The target is a DUF2767 family protein from Enterobacterales.

Target sequence: MTRPGYGCILGGNCTEATMVDQGSDPIYDEACRIVGQSCLMLAQNGDEISRAQVAYQLKRIHWQIMEKTGESNLAIKLAIEQLEDGLEE

Starting nanobody, numbered sequentially along the chain: QVQLQESGGGLVQAGGSLRLSCAAAGRTSRIKSYGWFRQAPGKEREFVGTMLWDGSFTYYADSVKGRFIISRDNAKNTVYLQMNSLKPEDTAVYYCAASRSSTAGRDDFDYWGQGTQVTVSS

Modelled complex:
């Protein structure tokens, strides 16, 4: 194990937790994919990429999918929550 | 808790307009979104439209887009559904719903009104 400041552990920092969940989480992975797709779509259209713009797009997509499939998409909900919770830091 | 009460339903001719009201009472400070739904006889409840509490986001079902408008009166804790260019297909019981989540989908609405009948005659 690598830890800063520990004399019994190999050198190197433990990676800061940059993900909300640990391990293989298909909902979280899909949320990340959808956020990335939204950013690329905004960039392709020449739009500003921001937390607010991405969250707005995701809310629109969320309802579009629900209208077509009849089901709420958990990955999109997670993505919106992650973007909006980070605003409060 | 939160109580929702719809009003403003009635009989209207095709092409006409009607405005529904949804009064929210109780502990409304935690409401993050409102929704309008409707149910015609023999059909499943259908999503009509939704609005975040601050008005920053709205979304409408394709069947009503451009004809229906959701608005809110900040002073009265009241949400409205303005229905224009009404068609006989709009005949249904209309329900107001509210959620404490800003990411609420169709299954996430916690509070529901009793419904108000709208009948559109040809």
């Amino acid at each position: 194990m690598t830890r800063p400041g520990y004399g019994c552990i190999l050198g190197g920092n433990c990676t800061e937790a940059t993900m909300v969940d640990q391990g293989s989480d298909p909902i979280y992975d899909e949320a990340c994919r959808i956020v990335g797709q939204s950013c690329l779509m905004l960039a392709q259209n020449g739009d500003e990429i921001s937390r607010a713009q991405v969250a707005y797009q995701l809310k629109r997509i969320h309802w579009q999918i629900m209208e077509k499939t009849g089901e709420s998409n958990l990955a999109i909900k997670l993505a919106i929550e992650q973007l909006e919770d980070g605003l409060e830091e | 808790q939160v109580q929702l009460q719809e009003s403003g339903g009635g009989l209207v001719q095709a092409g006409g307009s009607l405005r529904l009201s949804c009064a929210a009472a109780g502990r409304t400070s935690r409401i993050k979104s409102y929704g309008w739904f409707r149910q015609a006889p023999g059909k499943e409840r259908e999503f009509v439209g939704t609005m975040l509490w601050d008005g920053s986001f709205t979304y409408y079902a394709d069947s009503v887009k451009g004809r229906f408008i959701i608005s809110r009166d900040n002073a009265k804790n009241t949400v409205y559904l303005q229905m224009n260019s009404l068609k006989p297909e709009d005949t249904a019981v209309y329900y107001c719903a509210a959620s404490r989540s800003s990411t609420a989908g169709r299954d996430d609405f916690d509070y529901w009104g009793q419904g108000t009948q709208v009948t559109v005659s040809s």

Every structure and outcome here is a computed prediction, not an experimental result.

Problem 1. Indicate whether T to N at position 103, in the binder's CDR3, raises, lowers or preserves predicted binding.

Solution. It raises it, and this design becomes the current lead. T103 lay against target K77 and I80 and hydrogen-bonded to E81. N103 keeps I80 and bonds to the K77 backbone, which may seat the loop better, though other contacts shift too.

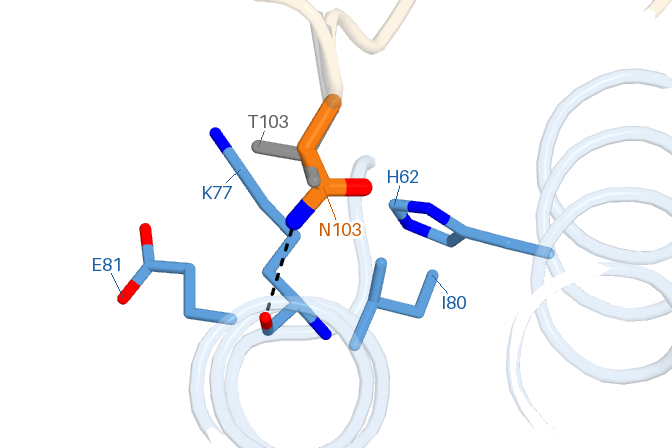
T to N at position 103 near target K77, I80 and E81, with the old side chain gray, the new one orange and target residues blue. Each close-up shows one of several predicted models, with close polar atoms joined by dashes; the text counts only contacts that most of the models share.

Problem 2. Do T to L at position 50 and L to I at position 52, both in CDR2, improve predicted affinity?

Solution. No, predicted affinity drops, and the current lead stays. Position 50 still rests on target W63, and I52 meets target K59 more fully than leucine did, while binder R106 loses target M66. These contacts do not clearly explain the decline.

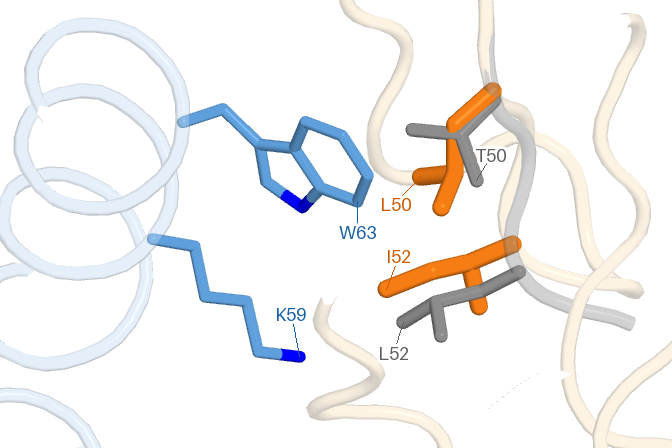
T to L at position 50 and L to I at position 52, with target K59 and W63.

Problem 3. What is the expected effect of T to I at position 50 with S to R at position 102, in CDR3?

Solution. They are expected to diminish binding and are discarded. I50 still touches target W63. R102 reaches target E89 but gives up serine's backbone hydrogen bond to K59, and binder T58 loses its own to target R60. The lost bonds may matter, but neither edit is tested alone.

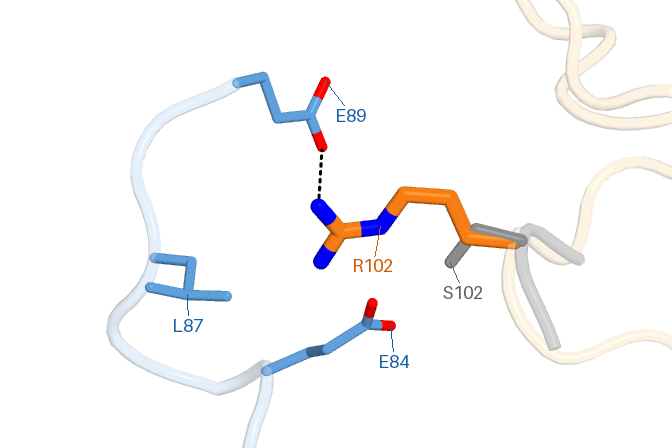
S to R at position 102, with target E84, L87 and E89.

Problem 4. Would you expect N to Y at position 103 to help the binder engage the target?

Solution. No, it should hinder engagement, so N103 stays. Tyrosine lies against target I80 and E81 but loses the bond to the K77 backbone. The site probably suits a more compact side chain.

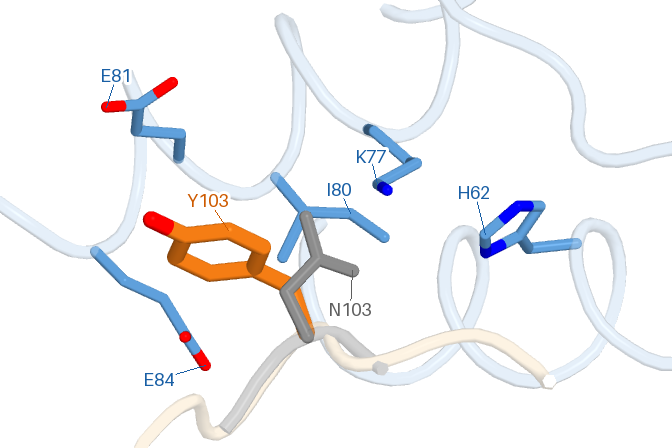
N to Y at position 103, with target K77, I80, E81 and E84.

Problem 5. Do A to T at position 104 and R to F at position 106, both in CDR3, raise, lower or preserve predicted binding?

Solution. They raise it, and both enter the current lead. A104 grazed target W63, and T104 also brushes H62 and M66. F106 keeps arginine's contacts with W63 and M66 and adds G70. An uncharged ring plausibly suits this nonpolar patch, though the gain belongs to the pair.

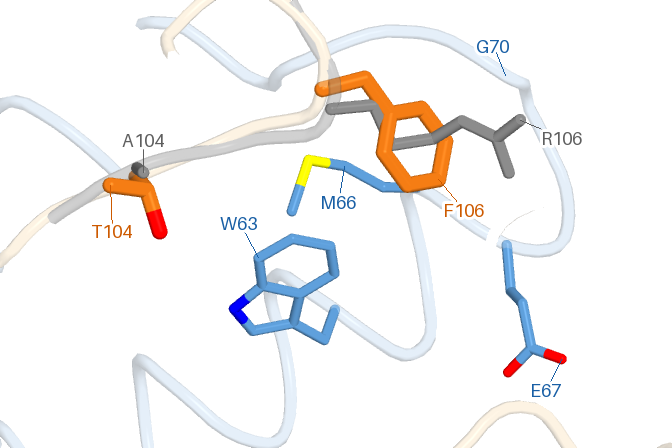
A to T at position 104 and R to F at position 106, with target W63, M66 and G70.

Problem 6. Does predicted affinity improve with L to E at position 52 and N to V at position 103?

Solution. Yes, it improves, and both are carried forward. L52 hardly reached target K59, whereas E52 forms a salt bridge with it. V103 trades asparagine's hydrogen bond for packing against target K77, I80 and E81. Charge pairing and a compact nonpolar fit could each contribute.

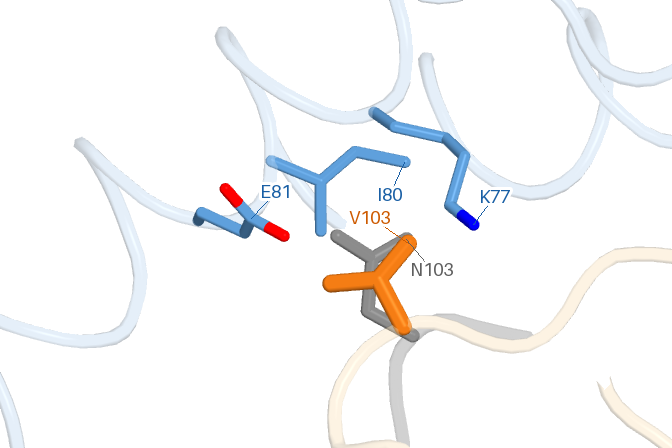
N to V at position 103, with target K77, I80 and E81.

Problem 7. What effect on binding is expected from G to T at position 105 with D to W at position 108, both in CDR3?

Solution. Binding is expected to diminish sharply, and neither is kept. G105 lay lightly against target H62, M66, S72 and K77, and D108 formed a salt bridge with K77. The variant cannot be placed reliably, so added bulk and lost charge are only possible causes.

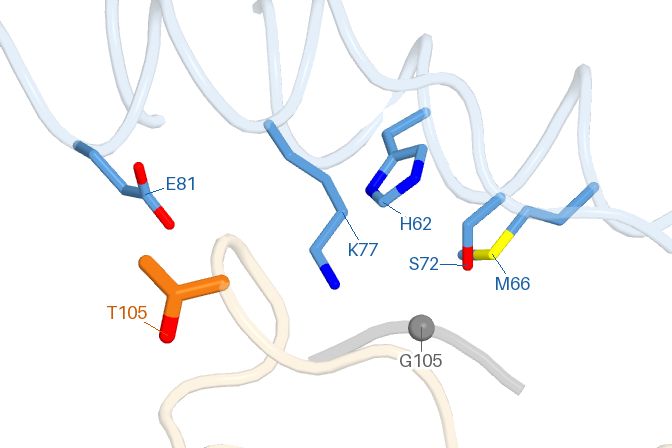
G to T at position 105, laid onto the earlier design's pose, with target H62, M66, S72 and K77.

Problem 8. Would you expect F to W at position 57, in CDR2, to help engagement?

Solution. No, it should hinder it severely, so F57 stays. Phenylalanine nestles among target Y56, K59, R60 and W63. With tryptophan no trustworthy pose emerges, perhaps because the larger ring does not fit.

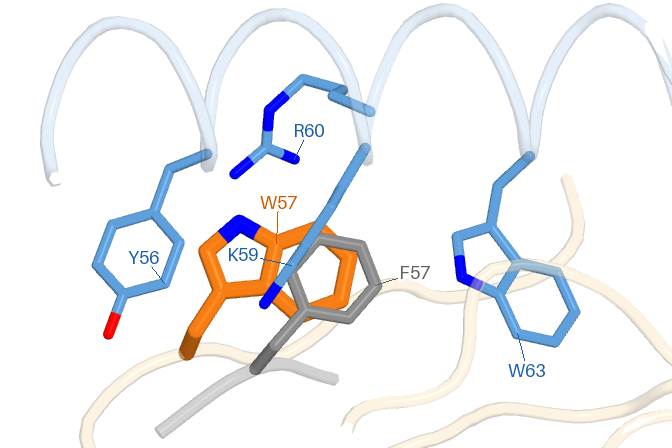
F to W at position 57, with target Y56, K59, R60 and W63.

Problem 9. Indicate whether F to I at position 106 raises, lowers or preserves predicted binding.

Solution. It lowers it, and the current lead holds. F106 spans target W63, M66 and G70, while isoleucine keeps only M66. Being nonpolar seems insufficient here without the ring's reach.

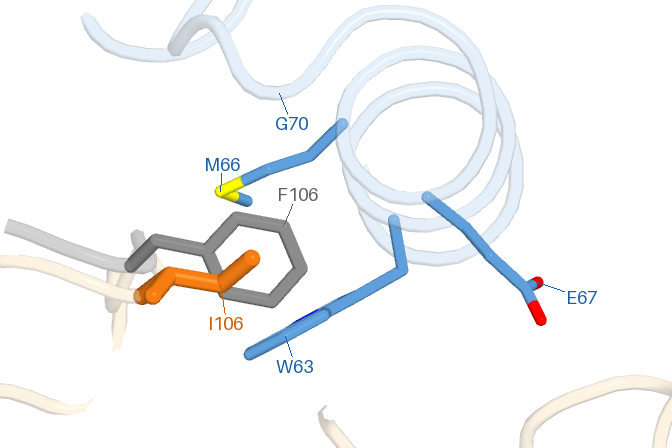
F to I at position 106, with target W63, M66 and G70.

Problem 10. Does F to M at position 57 improve predicted affinity?

Solution. No, predicted affinity drops steeply, and the edit is dropped. Methionine retains target Y56 and R60 but loses K59 and W63, and binder Y59 slips off R60. A flexible chain seems a poor substitute for the flat ring.

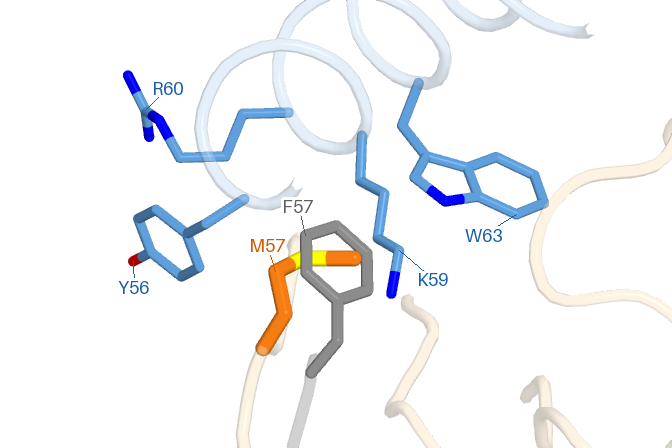
F to M at position 57, with target Y56, K59, R60 and W63.

Problem 11. What is the expected effect of D to A at position 108?

Solution. It is expected to diminish binding, so D108 remains. Alanine loses the salt bridge to target K77 and makes no lasting contact, while binder D107 loses a hydrogen bond to target S72. The charge pair probably helps anchor CDR3.

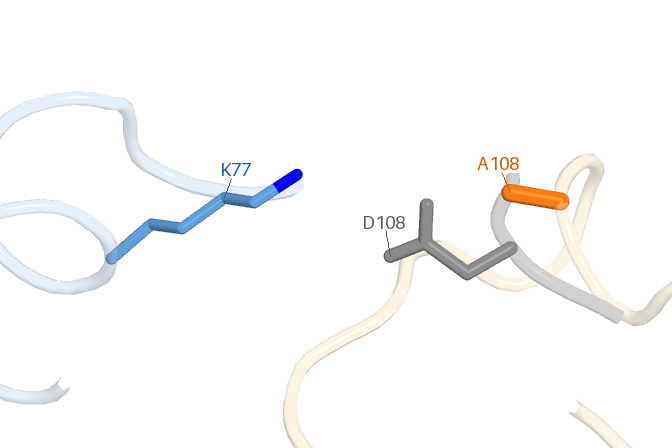
D to A at position 108, with target K77.

Problem 12. Should E to M at position 52 and S to G at position 56, in CDR2, help the binder engage?

Solution. No, they should hinder it, and the current lead is unchanged. M52 only skims target K59, while position 56 just brushes target Y56 before and after. The salt bridges from E52 to K59 and from binder D108 to target K77 both vanish, a plausible cause, though neither edit is isolated.

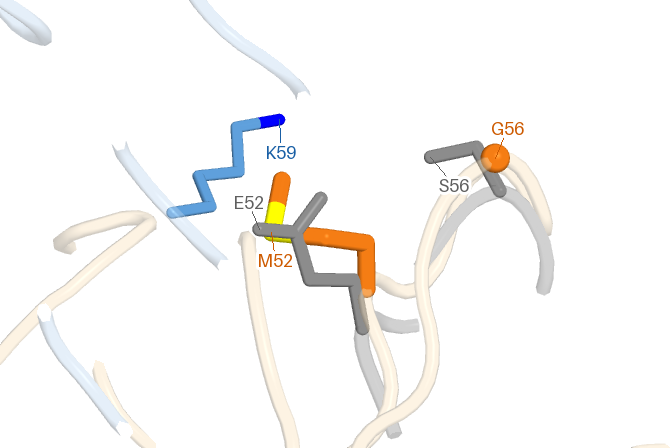
E to M at position 52 and S to G at position 56, with target K59.

Problem 13. Does G to S at position 105 raise, lower or preserve predicted binding?

Solution. It raises it, and S105 joins the current lead. Like glycine, serine only grazes target H62, M66, S72 and K77. Binder V103 now meets H62 and T104 gains a backbone hydrogen bond to it, while D107 loses S72. Serine may steady the loop, but the same shifts accompanied the decline in trial 12, so they are not a full explanation.

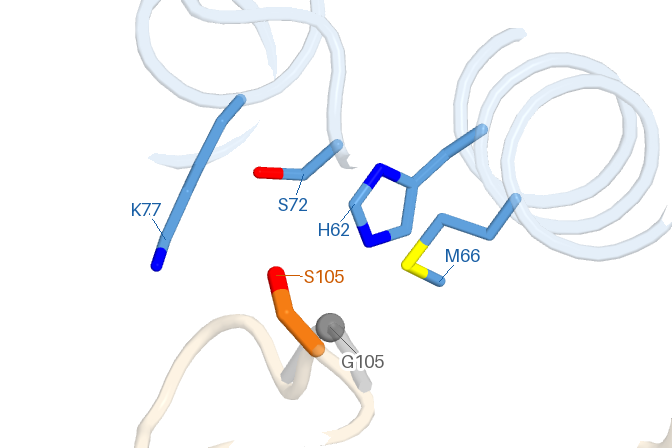
G to S at position 105, with target H62, M66, S72 and K77.

Problem 14. Is predicted affinity improved by Y to V at position 59, in CDR2?

Solution. No, it falls a long way, so Y59 stays. Tyrosine covers target R60, W63 and Q64 and hydrogen-bonds to E67. Valine is probably too short to span that surface, and the variant has no dependable pose.

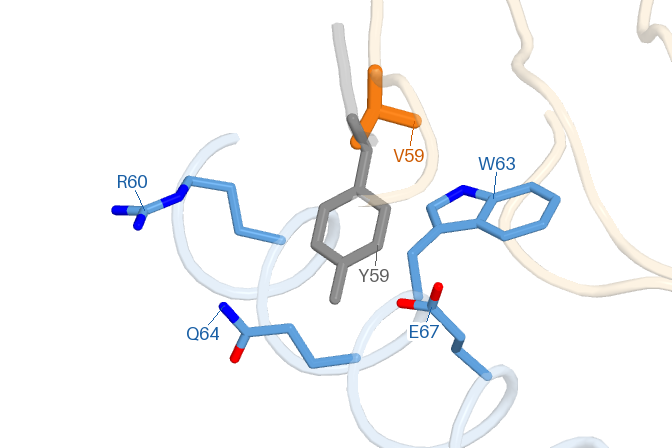
Y to V at position 59, with target R60, W63, Q64 and E67.

Problem 15. What is the expected effect of F to Q at position 57 with Y to V at position 59?

Solution. Binding is expected to diminish greatly, and the pair is set aside. Both rings lay against target R60 and W63, and without them the binder's placement is uncertain. V59 alone already fares very poorly, so this trial says little about glutamine.

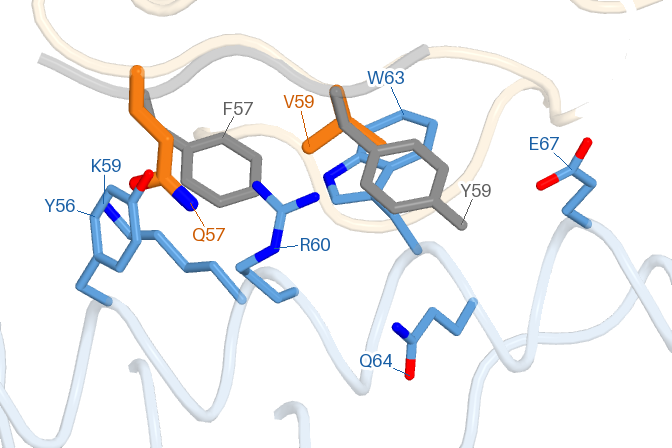
F to Q at position 57 and Y to V at position 59, laid onto the earlier design's pose, with target Y56, R60, W63 and Q64.

Problem 16. Would you expect F to T at position 57 and F to Y at position 106 to help engagement?

Solution. No, they should hinder it badly, and both phenylalanines remain. Each touched target W63, and the variant yields no credible pose. Other trials at position 57 make threonine the likelier cause, but Y106 is never tested alone.

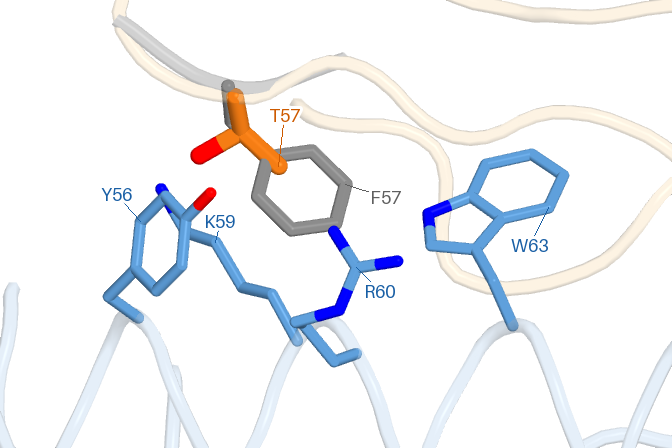
F to T at position 57, laid onto the earlier design's pose, with target Y56, K59, R60 and W63.

Problem 17. With S105 now present, does F to M at position 57 raise, lower or preserve predicted binding?

Solution. It lowers it greatly, and is again discarded. Methionine holds target Y56, K59 and R60 this time but still misses W63, and binder F106 loses target G70. Both methionine trials suggest that reaching W63 is part of the ring's value.

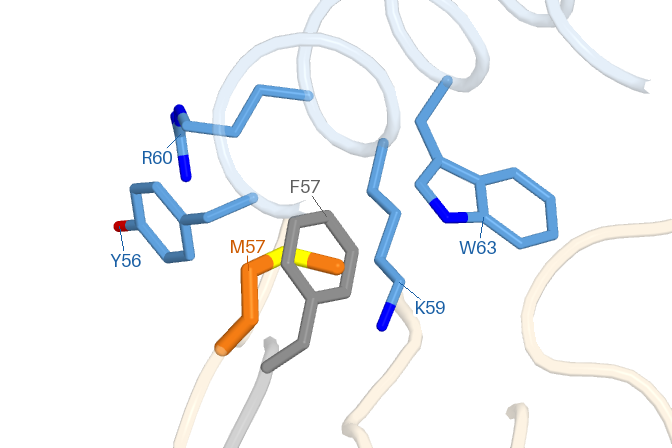
F to M at position 57, with target Y56, K59, R60 and W63.

Problem 18. Does Y to F at position 59 improve predicted affinity?

Solution. No, predicted affinity is about steady, and the current lead keeps Y59. Phenylalanine preserves the packing on target R60, W63 and Q64 but loses the hydrogen bond to E67. Together with the valine trial, this suggests the ring matters more than its hydroxyl.

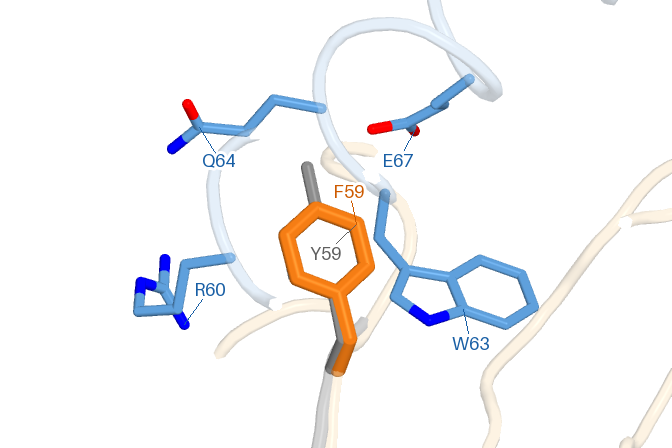
Y to F at position 59, with target R60, W63, Q64 and E67.

The best design overall comes from trial 13 and carries E52, V103, T104, S105 and F106. It is predicted to bind far better than the start, with moderate confidence in the modelled interface.

Final sequence: QVQLQESGGGLVQAGGSLRLSCAAAGRTSRIKSYGWFRQAPGKEREFVGTMEWDGSFTYYADSVKGRFIISRDNAKNTVYLQMNSLKPEDTAVYYCAASRSSVTSFDDFDYWGQGTQVTVSS

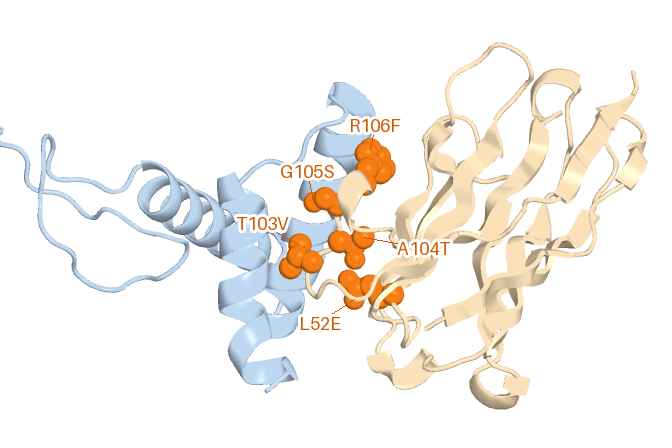
The final complex, with the target pale blue, the binder pale orange and side chains that differ from the start as orange spheres.

The predictions favor a binder that surrounds target W63 with aromatic rings: phenylalanine at position 57, tyrosine or phenylalanine at 59, and phenylalanine at 106, supported by the unedited F47 and F109. They also favor acidic residues at binder positions 52 and 108, facing target K59 and K77, a compact residue such as valine at 103 against target I80, and serine at 105. Threonine at 104 is supported only in combination with F106.

They disfavor replacing F57, even with another aromatic, exchanging the rings at 59 or 106 for short branched side chains, placing a bulky ring at 103, and removing the charge at 108. Leucine or isoleucine at 50 and methionine at 52 also fare worse, though each is seen only alongside another edit.